Client: An arginine on a surface loop marks the site on my target, a bacterial exonuclease domain-containing protein.

The target sequence is: MVLSLKEMLVIDLEATCWEDRRPAGQTPEIIEIGLCRLDLETLQPHEKTSILVRPEQSEISPFCTELTSITPDMVAKDGIPFAEACSRLRKRFGAKTKPWASYGNYDRLQFERQCSQTEIPLPLSPTHLNIKTMVALHLQLPREVGMKAALQMLKIPLEGRHHRGDDDAWNTAKIAARLLATLQKTQTP

My starting minibinder is: MLTPEERRARQDRVIAEYLAFAAEYGITPDVEDVVSWLDQDGLEPPDGDRASLRRRFRRYLARR

Consultant: That is the target's Arg143, which meets binder Trp37 and Asp41, near a hydrophobic patch running from target Leu141 to Met153. Every structure and binding outcome here is computed, not measured.

Client: Take I27L+E32Q+D47E. Binder Ile27 rests on target Ala149 and Met153, Glu32 grazes His163, Asp47 forms a salt bridge with Arg22, and Arg54 lies against Phe63. Adding R54V to that set, does it help or harm binding?

Consultant: It harms predicted binding. Leu27 keeps the same partners, but the Arg22 bridge and Phe63 contact disappear, which may explain the drop.

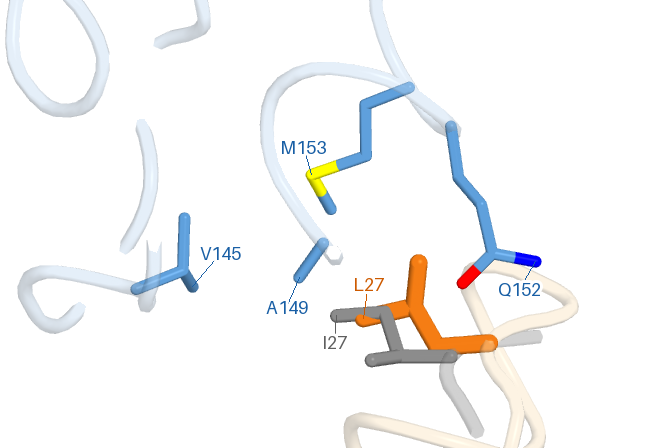
I27L near target Ala149 and Met153, with the old side chain gray, the new one orange and target residues blue. Each close-up shows one of several predicted models, with close polar atoms joined by dashes; some don't hold up in repeat predictions, and the text doesn't count them.

Client: Is I27T+T28H+Q40Y+D47E worth pursuing? Besides the Ile27 and Asp47 contacts, binder Thr28's backbone hydrogen-bonds to target Gln152, and Gln40 brushes Arg143 and Glu144.

Consultant: No, it is predicted to bind worse. His28 keeps the backbone bond, but the Arg22 bridge goes, as does binder Ala51's bond to target Glu19. Polar threonine may also suit the hydrophobic patch poorly.

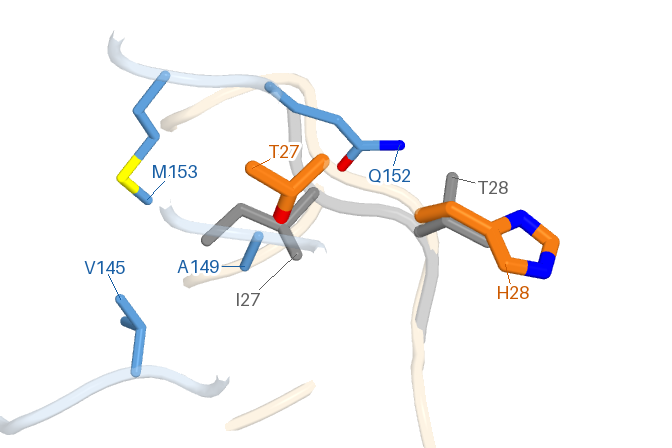
I27T and T28H near target Ala149, Gln152 and Met153.

Client: Suppose the parent, my best design so far, acquires A23R+Q40E. Binder Ala23 has no stable contact, and Gln40 only skims the target. Which way does binding move?

Consultant: Upward, the predictions say, so this becomes the parent. Glu40 forms a salt bridge with target Arg143, while Arg23 makes no lasting contact. The new charge pair probably outweighs repulsion from target Glu144.

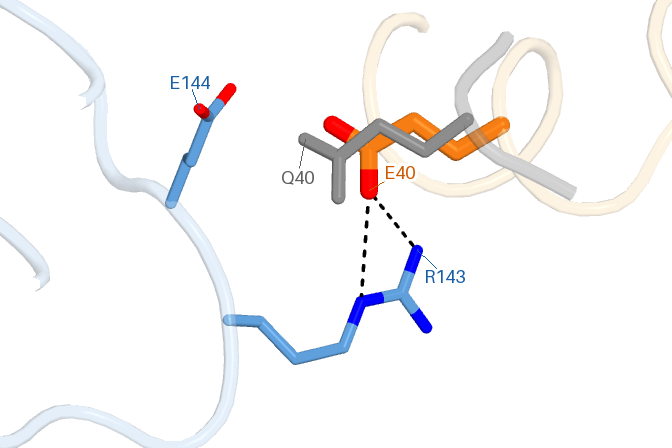
Q40E beside target Arg143 and Glu144.

Client: Where does I27L+E32Q+D47F stand against that parent? Binder Ile27 now touches target Ala149, Gln152 and Met153, Glu32 grazes His163, and Asp47 brushes Arg21.

Consultant: Behind it in predicted binding. Phe47 settles against target Trp18, Asp20 and Arg21, but Leu27 leaves Gln152, and the backbone bonds to Gln152 from Thr28 and to Glu19 from Ala51 vanish. Added packing apparently cannot compensate.

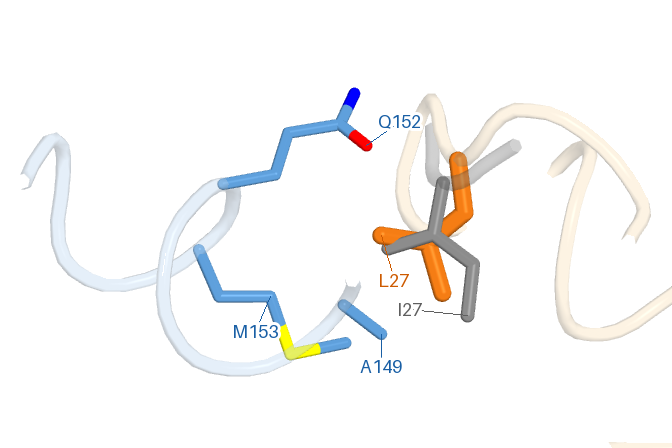
I27L beside target Ala149, Gln152 and Met153.

Client: Does F21W+D47N help or harm? Binder Phe21 sits on target Pro142 and Val145, and Asp47 just reaches Arg21.

Consultant: It harms predicted binding severely. Asn47 lies against target Arg21, but Trp21 keeps only Val145, and binder Gly26 loses its bond to Gln152. The larger ring may fit badly here.

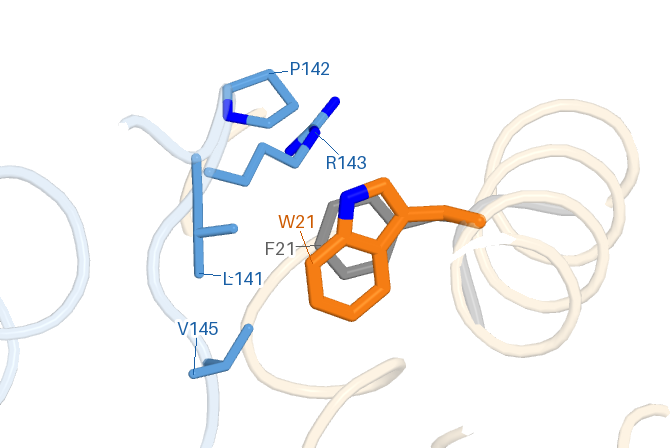
F21W near target Pro142 and Val145.

Client: Is D49E worth pursuing? Binder Asp49 sits near the like charge of target Asp20.

Consultant: Yes, it is predicted to bind better and becomes the parent. The backbones of binder Gly48, Glu49 and Arg50 now hydrogen-bond to Asp20, while Ala51 leaves target Glu19. The charge is unchanged, so the longer side chain perhaps holds it farther away and lets the loop approach.

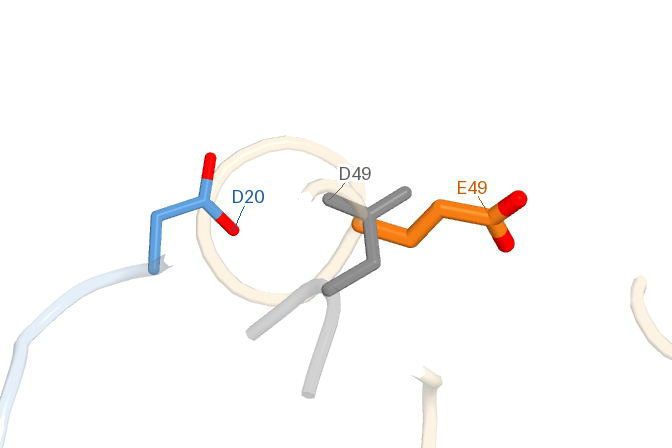
D49E beside target Asp20.

Client: Imagine adding E40Q+D47Q+A51S. Binder Glu40 pairs with target Arg143, Asp47 skims Asp20, Arg21 and Arg22, and Ala51's backbone bonds to Asp20. Which way does binding go?

Consultant: Most likely downward, by prediction. Gln47 rests on both target Arg21 and Arg22, and Ser51 adds a bond to Asp20, but Gly48 loses its own. Gln40 offers Arg143 only a neutral hydrogen bond, again suggesting that the charge matters.

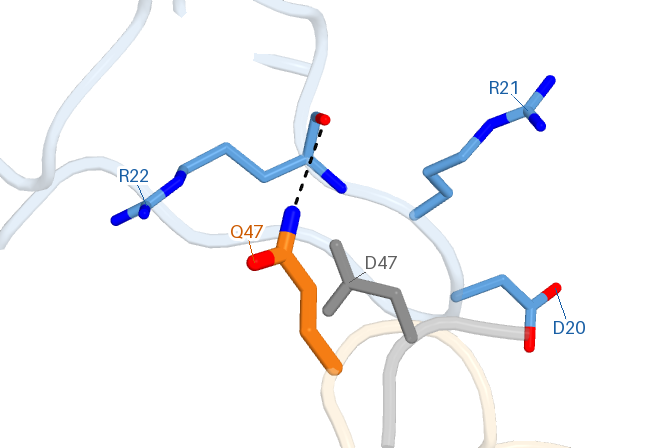
D47Q near target Asp20, Arg21 and Arg22.

Client: How does I27V+S36M+L38V+S52D compare with the parent? Binder Ile27 touches target Ala149 and Met153, Ser36 hydrogen-bonds to Lys132, and Leu38 and Ser52 have no stable contact.

Consultant: It is predicted to be ahead, and is carried forward. Val27 also reaches target Gln152, Met36 lies along Lys132, Glu144 and Val145, and Phe21 gains Met153. Better hydrophobic packing plausibly outweighs some lost hydrogen bonds, though no replacement can be credited alone.

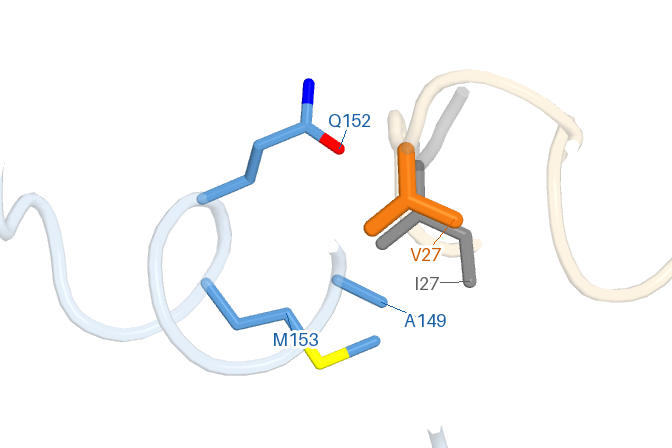
I27V beside target Ala149, Gln152 and Met153.

Client: Tell me plainly whether Y25I+R50Q+A51D helps. Binder Tyr25 covers target Leu141, Pro142 and Met153, Arg50 and Ala51 bond to Asp20 through their backbones, and Ala51 also touches Glu19.

Consultant: It does great harm to predicted binding. Ile25 retains only Met153, both Asp20 bonds go, and Asp51 puts negative charge beside target Glu19. Both the hydrophobic patch and the acidic loop seem to suffer.

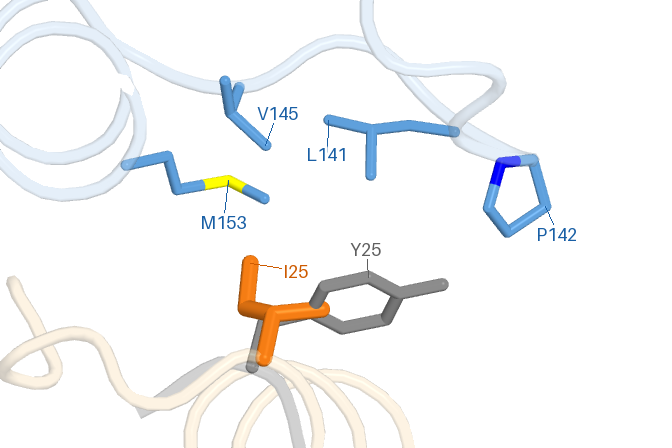
Y25I near target Leu141, Pro142 and Met153.

Client: Is F21V+Y25V+E40W+E49H worth pursuing? Binder Phe21 and Tyr25 cover the hydrophobic patch, Glu40 pairs with target Arg143, and Glu49 bonds to Asp20.

Consultant: No, predicted binding is far worse. The binder finds no reliable placement, so its contacts cannot be read. Removing the aromatic rings and the salt bridge together probably leaves too little to anchor it.

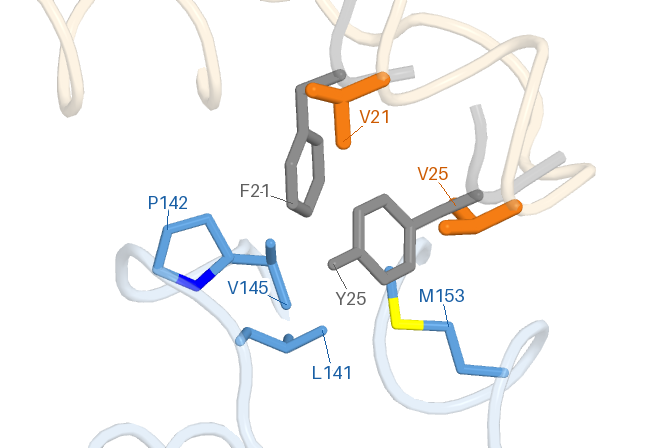
F21V and Y25V with target Leu141, Pro142, Val145 and Met153.

Client: If the parent acquires E5A+L43V, where does binding move? Neither binder Glu5 nor Leu43 has a stable target contact.

Consultant: Sharply downward, in the prediction. The new side chains make no lasting contact either, yet binder Asp41 loses its bridge to target Arg143, and Arg50 its bond to Asp20. Local contacts do not explain this.

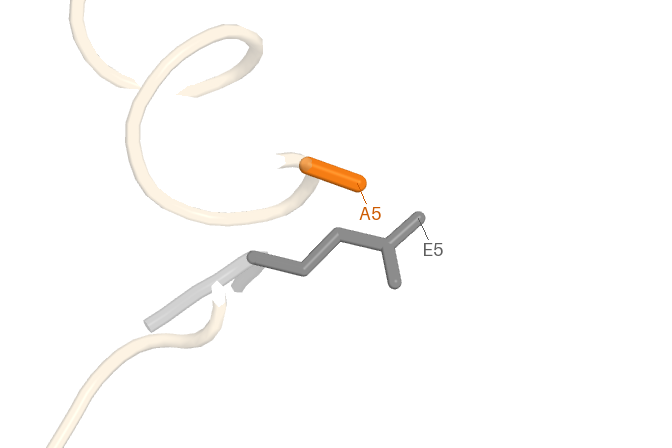
E5A, with no target residue close enough to draw.

Client: Where does V27Y+G48Y+R50H stand? Binder Val27 nestles against target Ala149, Gln152 and Met153, while Gly48 and Arg50 make backbone bonds with Asp20.

Consultant: Far behind the parent in predicted binding. Tyr27 adds target Val145, but Phe21 leaves Met153, Trp37 loses its bonds to Arg143 and Glu144, and the replaced loop-side residues no longer bond to Asp20. Bulk may be pushing the interface out of register.

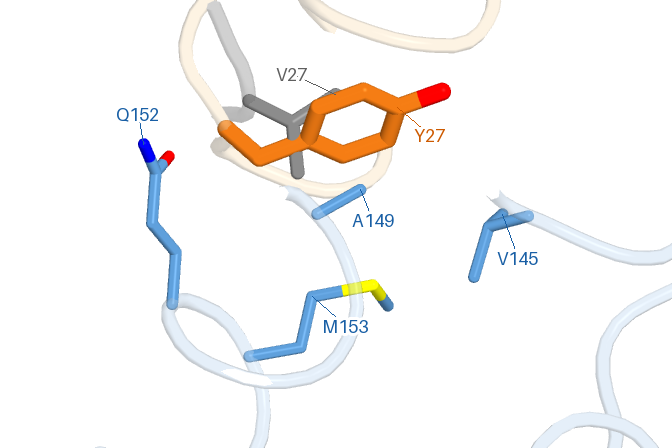
V27Y near target Val145, Ala149, Gln152 and Met153.

Client: Does E5A+Y18H+P46E help or harm? Binder Glu5, Tyr18 and Pro46 all lack stable target contacts.

Consultant: It helps predicted binding and becomes the parent. Glu46 merely grazes target Asp20, but binder Glu17 gains a salt bridge with Arg143 and Gly48 bonds to Asp20, though Trp37 loses its Arg143 bond. The benefit looks indirect, and E5A is evidently tolerable in this combination.

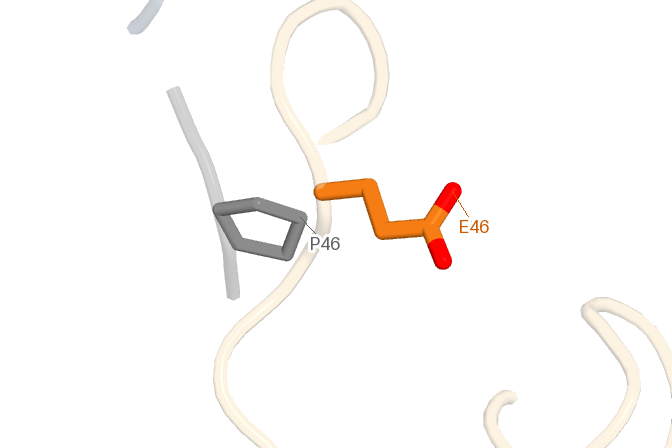
P46E, with no target residue close enough to draw.

Client: Is V31L+L43V+R58E worth pursuing? Binder Val31, Leu43 and Arg58 have no regular target partners.

Consultant: Not for binding, which is predicted to be about unchanged, so the parent stays. Binder Glu32 bonds to target His163 and Arg54 pairs with Glu19, perhaps offset by lost Asp20 contacts. L43V, too, can be tolerated.

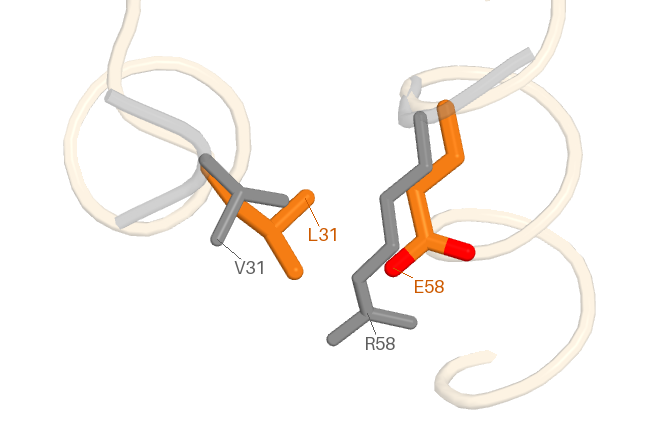
V31L and R58E, with no target residue close enough to draw.

Client: And if the parent acquires R13A+V31L+R58E? Binder Arg13 has no stable contact either.

Consultant: Predicted binding probably stays flat, and the parent remains. The same His163 and Glu19 contacts appear while binder Arg50 lets go of target Asp20, apparently another even trade.

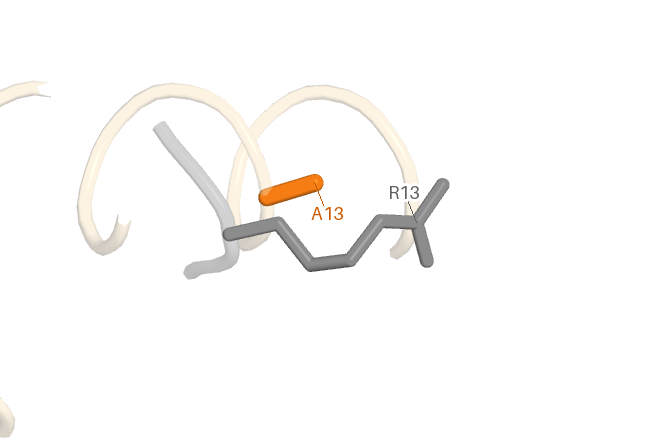
R13A, with no target residue close enough to draw.

Client: Which design is best overall?

Consultant: The one carrying E5A+Y18H+A23R+I27V+S36M+L38V+Q40E+P46E+D49E+S52D. It is predicted to bind far better than the start, with a confidently modelled interface.

Its sequence is: MLTPAERRARQDRVIAEHLAFAREYGVTPDVEDVVMWVDEDGLEPEDGERADLRRRFRRYLARR

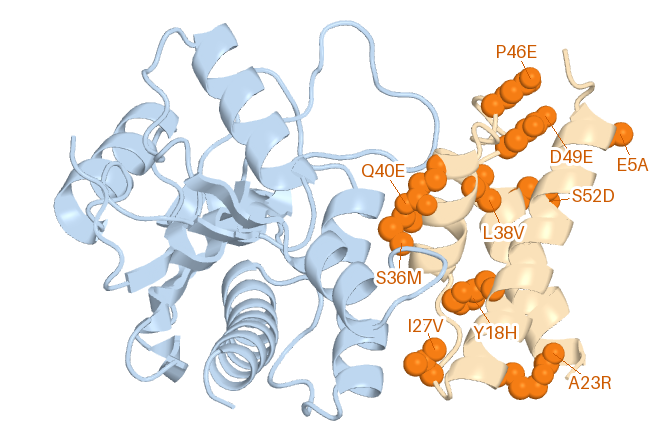
The final complex, with the target pale blue, the binder pale orange and side chains that differ from the start as orange spheres.

Client: What does this target want from a binder?

Consultant: The predictions favor surrounding target Arg143 with acidic side chains at binder positions 17, 40 and 41, with Trp37 lying against it. On the hydrophobic patch they favor aromatic Phe21 and Tyr25, compact Val27, and Met36 reaching target Val145. Binder Thr28 and Asp33 add hydrogen bonds to target Gln152 and Gly146. Target Asp20 is best met by the backbone of binder Gly48, Glu49 and Arg50, with glutamate preferred to aspartate at 49.

They disfavor designs that resize the rings at 21 or 25, put bulk at 27 or 48, remove the charge at 40, or place an acid at 51 beside target Glu19. Replacements at 47 bring no winning design. Most of these replacements come in groups, so their individual effects remain inferences.